Sequence Edits to a Minibinder Against Nascent Polypeptide-Associated Complex Protein

The target is nascent polypeptide-associated complex protein, or possibly one domain of it.

Target sequence: MRSMPGMDPKKVQQMMKQLNMNIEEIPAERVIIETKTKKLVIQNPEVMVTKMMGKDVYQVTGSVSEQFATSEDDIRLVMEQTGKDRETVAKKLEELSNDLARAIIELKEEEKRK

Starting binder: GKALRELRKFLAKKLGKEGAEGISEEDVEAFIVMIAKEFKEESEESLIAFPSYINQVMFLLKKKDYKALEELIKSA

Co-folded model of the target and the binder:
């Protein structure tokens, strides 16, 4: 008879550890899914993981907001106009929500013009 | 796969006998442990589908979304 388990919860957890199984909620504050064109941000998500048979399955639930990623073309343009390196330009554009004109102006005001 | 079919049968039986609200996380975990022991002794059947189904069931139980849980169990 396999349909009625009578095990107490502590024994079940011990056996799960012996079988390398884990079913748990992850107390995440946010989940960020980064794609080529945007970030999908889920604040206060519910995150569950099931680990068994050598696989990890994550389930994420919550309200998704979108933030658009900075394009490589925009980064290159600002680098050409300001003379700044890629990392500096990418950070500035992220701070300014991809406002190219403001990024160029602000980076040039930092005493570097290219 | 056999493990997935056995879990579906267990949940369908519980649903018919006690309703979705009668299905507890503890009962499902205990059943999964029991069937995983059989699965470990046999060759792997569905390395993704079985954990994915477990995740869906446990998520809906945790949310107490019994209508969605009932629909999940009834879908073939």
């Amino acid at each position: 008879m396999r349909s009625m388990p009578g095990m107490d919860p502590k024994k079940v957890q011990q056996m799960m550890k012996q079988l390398n199984m884990n079913i748990e909620e992850i107390p995440a504050e946010r989940v960020i899914i980064e794609t080529k064109t945007k970030k999908l941000v889920i604040q206060n998500p519910e995150v569950m993981v099931t680990k068994m048979m050598g696989k990890d399955v994550y389930q994420v639930t919550g309200s998704v907001s979108e933030q658009f990623a900075t394009s490589e073309d925009d980064i290159r343009l600002v680098m050409e106009q300001t003379g700044k390196d890629r990392e500096t330009v990418a950070k500035k554009l992220e701070e300014l929500s991809n406002d190219l004109a403001r990024a160029i102006i602000e980076l040039k005001e930092e005493e570097k013009r290219k | 796969g056999k493990a997935l079919r056995e879990l579906r049968k267990f949940l369908a039986k519980k649903l018919g006998k006690e309703g979705a609200e009668g299905i507890s996380e503890e009962d499902v975990e205990a059943f999964i442990v029991m069937i995983a022991k059989e699965f470990k002794e046999e060759s792997e059947e569905s390395l993704i589908a079985f954990p994915s189904y477990i995740n869906q069931v446990m998520f809906l139980l945790k949310k107490k979304d019994y209508k969605a849980l009932e629909e999940l169990i009834k879908s073939a």

All structures and effects on binding reported here come from computational prediction, not from laboratory measurement.

1. P51V replaces a proline in the binder's third helix. The starting design cannot be placed reliably on the target, so the proline has no known partners. Binding-wise, the variant is predicted to be impaired. Its placement is equally uncertain, leaving no contacts to explain the result, and the starting design remains the parent sequence.

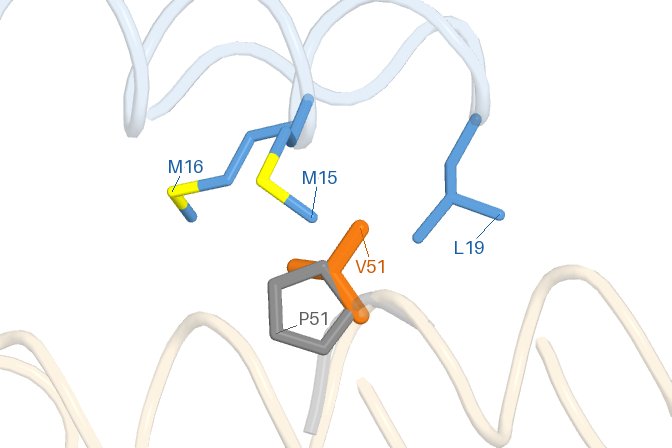
P51V near target M15, M16 and L19, with the old binder laid onto the new pose; the old side chain is gray, the new one orange and the target blue. Here and below, any dashes link polar atoms that lie close in one sampled model; only those that persist from model to model count as bonds in the text.

2. E26N changes a glutamate in the second helix, likewise without assignable contacts. The edit appears to enhance modeled binding and is carried forward. The binder now has a defined pose, in which N26 hydrogen-bonds to the backbone of target M7 and rests against P9. A short, neutral amide probably suits this exposed backbone better than a longer acid.

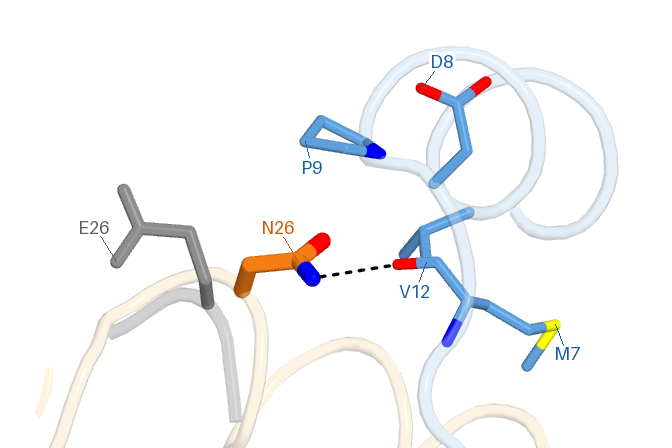
E26N with target M7, D8, P9 and V12.

3. E38D shortens a second-helix acid that has no persistent contact with the target. The edit is predicted to make the binder superior to the parent sequence, and it is retained. D38 also lacks a steady partner, but binder I54 gains contact with target T50, so any benefit is presumably indirect.

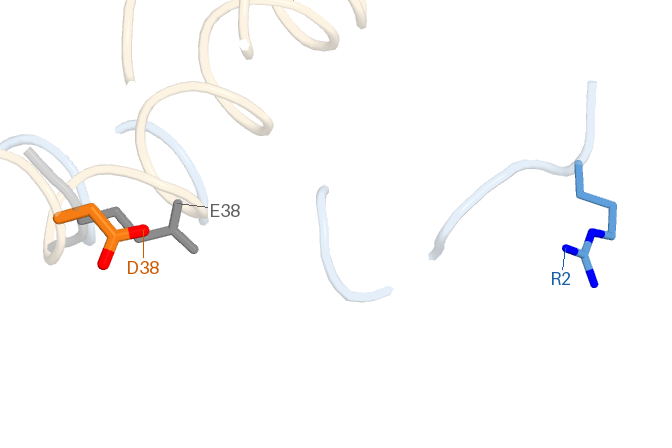
E38D with target R2.

4. P51M replaces the proline, which now lies against target T50, M52, M53 and V57. The predicted call is much worse, and the parent sequence stands. No dependable pose remains. In this sequence context, the compact ring may help seat the third helix on the target's strands.

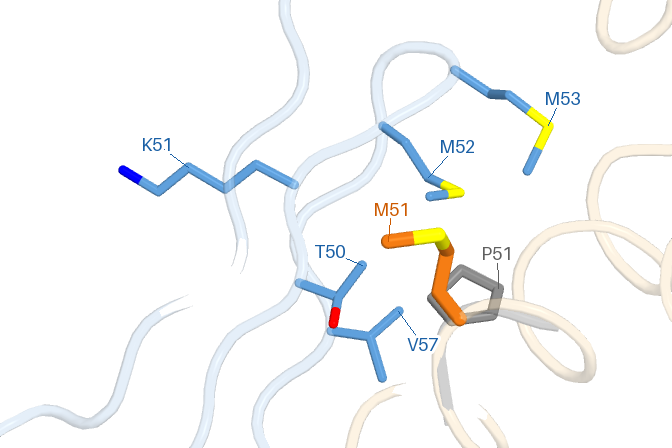
P51M with target T50, K51, M52, M53 and V57, the variant laid onto the earlier design's pose.

5. M58F puts an aromatic ring in place of a third-helix methionine touching target I23. Placed in the parent sequence, it shifts predicted binding very unfavorably and is set aside. The complex becomes uncertain, perhaps because the present neighbors cannot accommodate a rigid ring.

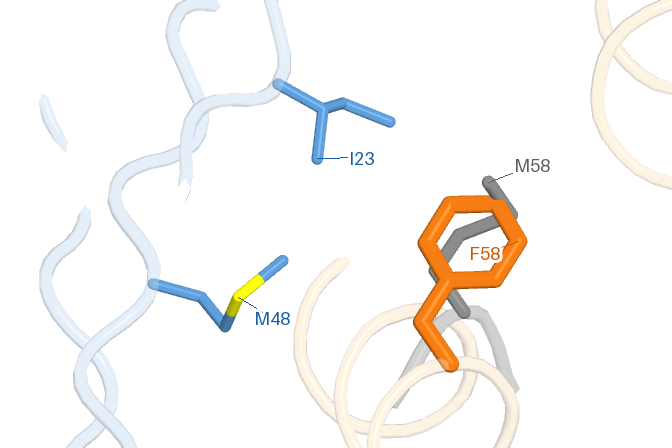
M58F with target I23 and M48.

6. E29W+E44W+I54L+K62Y alters both the second and third helices. Binder E29 hydrogen-bonds to target Q13 and touches M16, while E44 forms a salt bridge with target K55. Binder I54 meets target I23, T50 and M52, and K62 lies against target M48. With these edits, the modeled hold on the target loosens greatly, and none is kept. The binder loses its defined position. Trading polar contacts for three large aromatics is a plausible cause, though no single edit can be blamed.

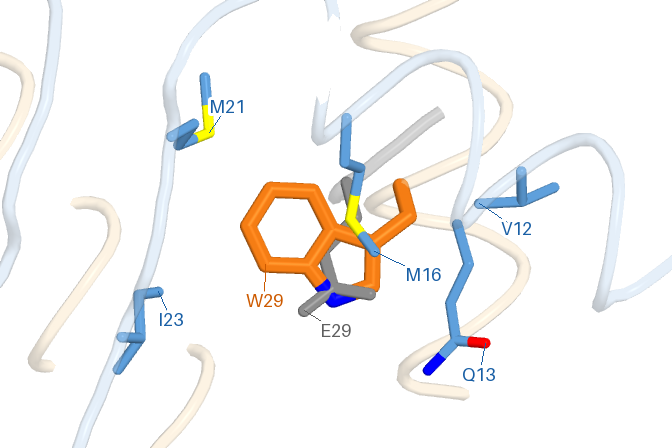
E29W with target V12, Q13, M16, M21 and I23.

7. F39S removes a second-helix ring that contacts target M53. Predicted binding is severely impaired, and the variant is dropped. No reliable complex emerges. Small, polar serine probably cannot replace the surface that phenylalanine offers a methionine.

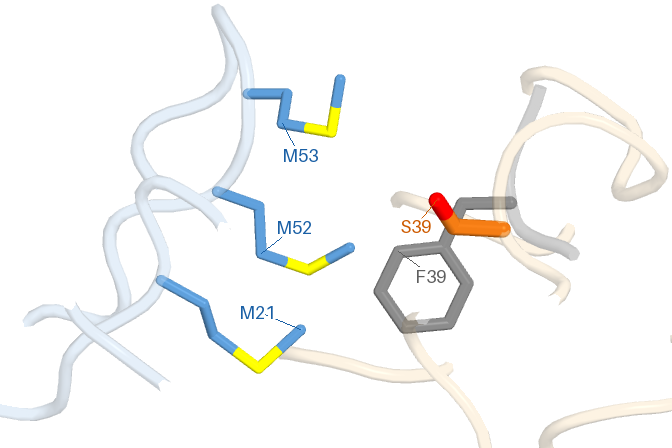
F39S with target M21, M52 and M53.

8. I32L+F39Y+L47F+Q56E makes four fairly conservative changes. Binder I32 touches target M21, F39 and L47 both meet target M53, and Q56 grazes target Q59. Together the edits appear to weaken modeled binding sharply, so the parent sequence is unchanged. The pose is again unresolved. Enlarging both partners of target M53 may crowd that loop, but the effects cannot be separated.

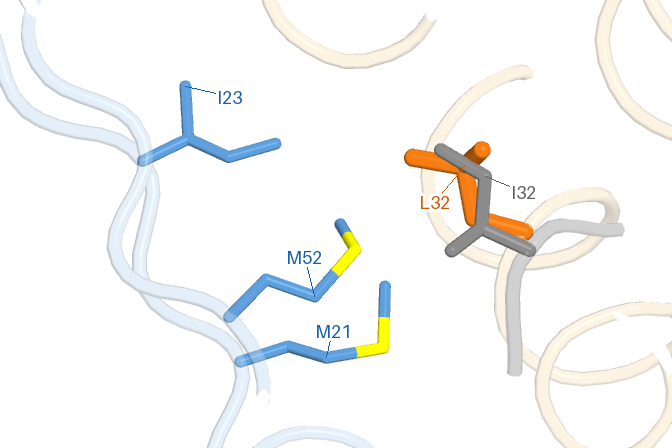
I32L with target M21, I23 and M52.

9. K62N shortens the lysine lying against target M48. In predicted binding, this makes the binder far inferior to the parent sequence, and it is discarded. The variant has no trustworthy placement. Lysine's long, flexible hydrocarbon stem may provide packing that asparagine cannot.

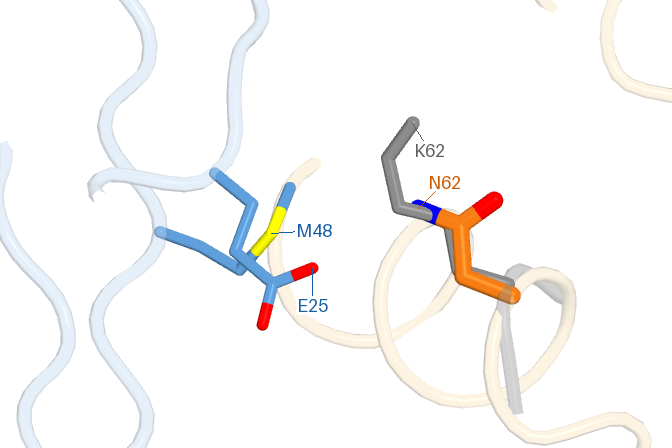
K62N with target E25 and M48, the variant laid onto the earlier design's pose.

10. E6K+E29L+M58F+F59L spans all three helices. Binder E6 has no lasting target contact, E29 engages target Q13 and M16, M58 touches target I23, and F59 lies against target E46 and M48. The predicted call is better, and all four edits enter the parent sequence. K6 stays free of the target, while F58 and L59 keep their predecessors' partners. L29 gives up the hydrogen bond and sits against target V12 and M16, as binder V33 loses contact with M16. Leucine plausibly suits this nonpolar helix face, and the smaller residue at 59 may make room for F58, which fared badly alone. Neither explanation is tested in isolation.

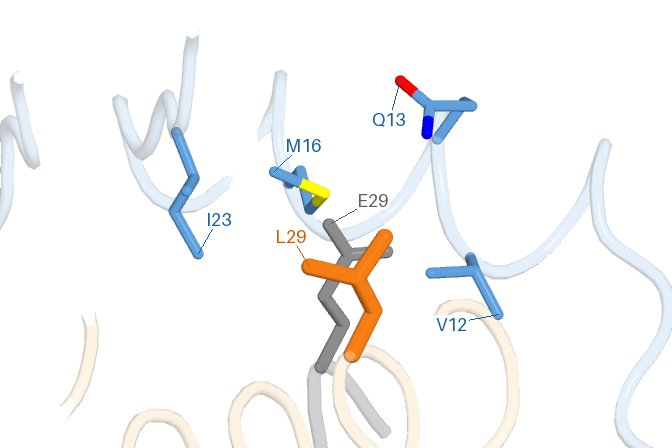
E29L with target V12, Q13, M16 and I23.

11. L29V trims the leucine touching target V12 and M16. It moves predicted binding in a strongly unfavorable direction, and leucine stays. The binder can no longer be positioned with confidence. Valine is shorter and less favorable in a helix, suggesting that nonpolar character alone is insufficient.

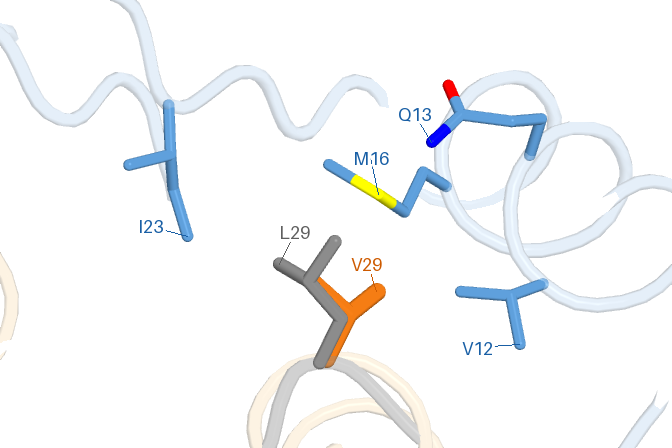
L29V with target V12, Q13, M16 and I23, the variant laid onto the earlier design's pose.

12. L59M changes the leucine resting on target E46 and M48. The modeled hold on the target is essentially unchanged, and the edit is not adopted. Methionine keeps both partners and also reaches target V47. The site apparently accepts either medium-sized nonpolar chain.

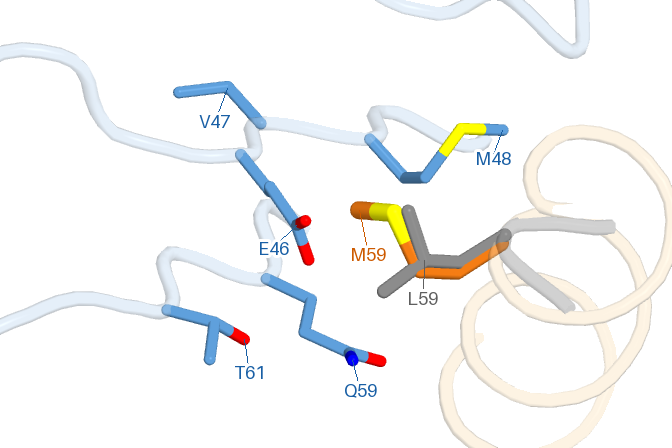
L59M with target E46, V47, M48, Q59 and T61.

13. L29Y+I48V+S52T+L59Q edits both leucines and two peripheral residues. Binder L29 contacts target V12 and M16, and L59 contacts target E46 and M48. Binder I48 and S52 brush target V57, with S52 also grazing target Q59. Binding-wise, the variant is predicted to be impaired and is not kept. V48 and T52 remain marginal, and Y29 additionally reaches target I23. The new glutamine retains target M48 and hydrogen-bonds to target E46, Q59 and T61, while binder A30 loses target M7. The added bonds may not repay the cost of shedding water, or tyrosine may displace the second helix; the combination leaves this open.

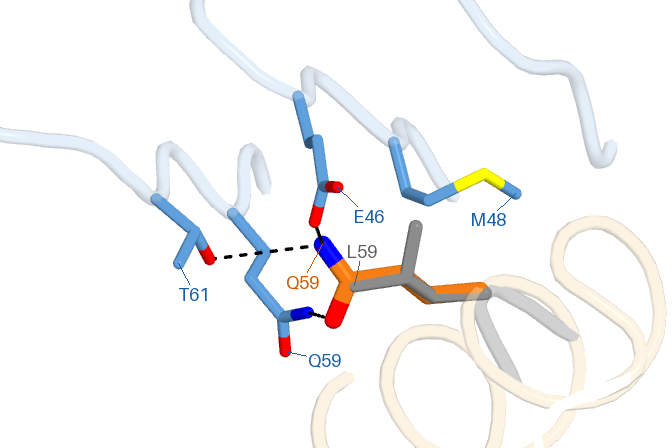
L59Q with target E46, M48, Q59 and T61.

14. M34E puts an acid in place of a second-helix methionine touching target M1 and M4. It appears to leave predicted binding about where it was, so methionine stays. E34 loses both contacts and only skims target M7. This contact with the probably flexible target terminus seems to contribute little.

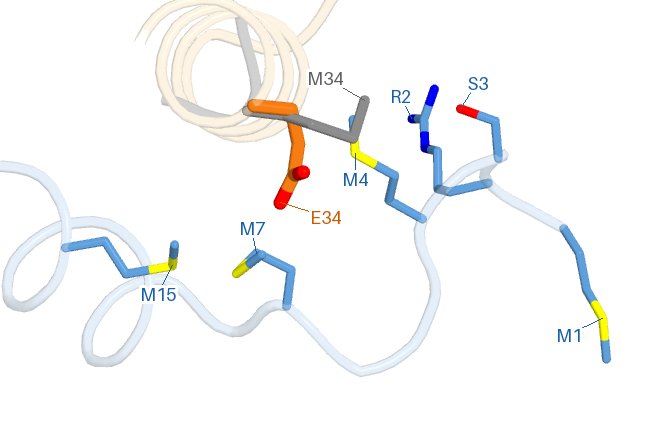
M34E with target M1, R2, S3, M4, M7 and M15.

15. N55L replaces a third-helix asparagine that lies against target M48, V49 and Q59. It also hydrogen-bonds to the backbone of target T50 and V57 and to the T50 side chain. The edit is predicted to make the binder far inferior to the parent sequence and is rejected. Leucine touches all five residues but forms none of the hydrogen bonds, and binder P51 and I54 both lose target T50. The amide probably fixes the helix against the strands in a way that nonpolar packing cannot.

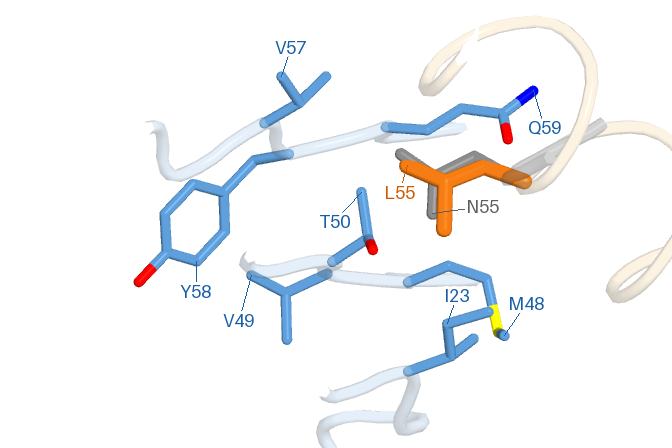
N55L with target I23, M48, V49, T50, V57, Y58 and Q59.

16. V33N makes a second-helix residue polar where it touches target M15. The predicted call is much worse, and valine is retained. No convincing pose survives. An amide would probably lack hydrogen-bond partners on this methionine-rich surface.

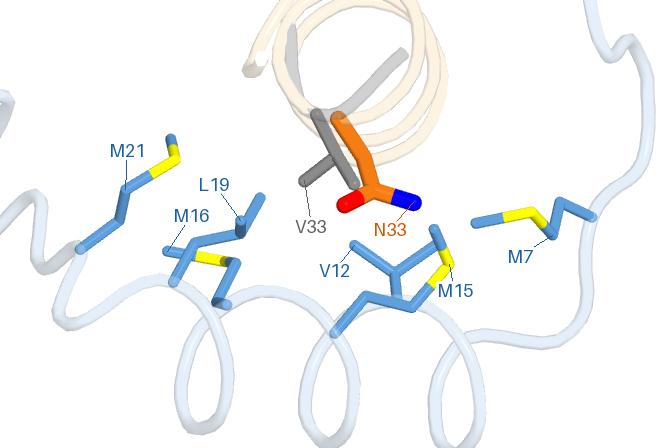
V33N with target M7, V12, M15, M16, L19 and M21, the variant laid onto the earlier design's pose.

17. P51M returns in a parent sequence that now carries E6K+E29L+M58F+F59L, with the proline touching target T50, M52 and V57. The edit shifts predicted binding favorably and is kept. Methionine preserves these partners and adds target K51 and K55. Elsewhere, binder V33 and A36 gain target L19, and F39 gains target M52, which I54 loses. The longer chain seems to cover more of the strands while the interface resettles. Given its opposite result in variant 4, the benefit presumably depends on the intervening edits.

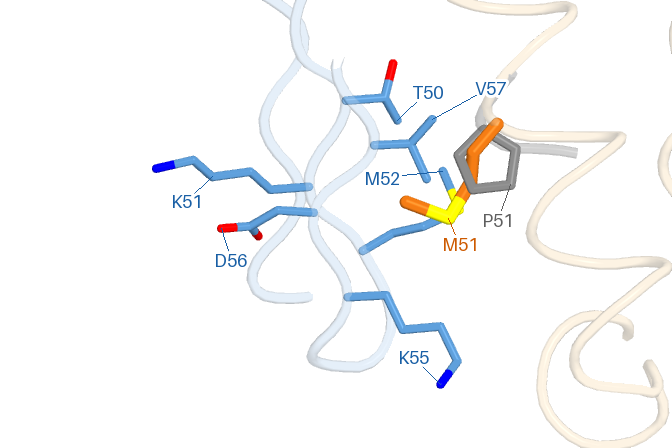
P51M with target T50, K51, M52, K55, D56 and V57.

The best design overall carries E6K+E26N+E29L+E38D+P51M+M58F+F59L. It has a confidently modeled interface and is predicted to bind far better than the starting design.

Final binder: GKALRKLRKFLAKKLGKEGAEGISENDVLAFIVMIAKDFKEESEESLIAFMSYINQVFLLLKKKDYKALEELIKSA

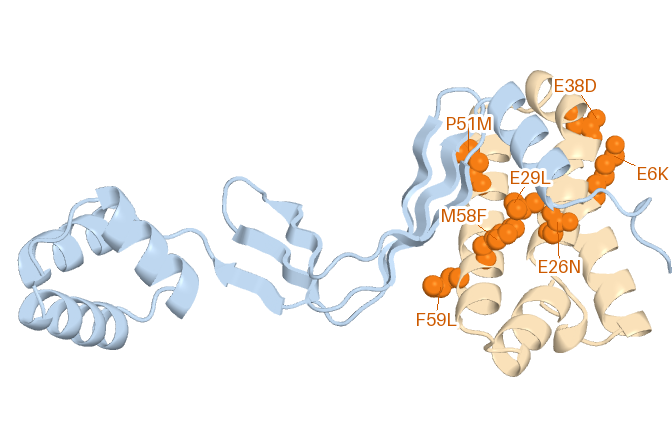
The final complex, with the target pale blue, the binder pale orange and side chains that differ from the start as orange spheres.

The predictions favor a largely nonpolar interface held by a few well-placed polar groups. On the target's helical side, they favor binder N26 for the backbone of target M7, and L29, V33 and A36 against target V12, M15, M16 and L19. On the strands, binder N55 supplies the central hydrogen bonds to target T50 and V57. Around it, binder F39, L47, F50 and M51 cover target M52 and its neighbors, I54 and F58 meet target I23, and leucine or methionine at 59 joins the long stem of K62 on target M48. At the edges, binder E44 and K63 form salt bridges with target K55 and E46, respectively.

The predictions disfavor removing the amide at binder position 55, shortening 29 or 62, and placing small polar residues at 33 or 39. Additional contacts alone do not ensure better predicted binding, and M51 and F58 are favored only with suitable accompanying edits.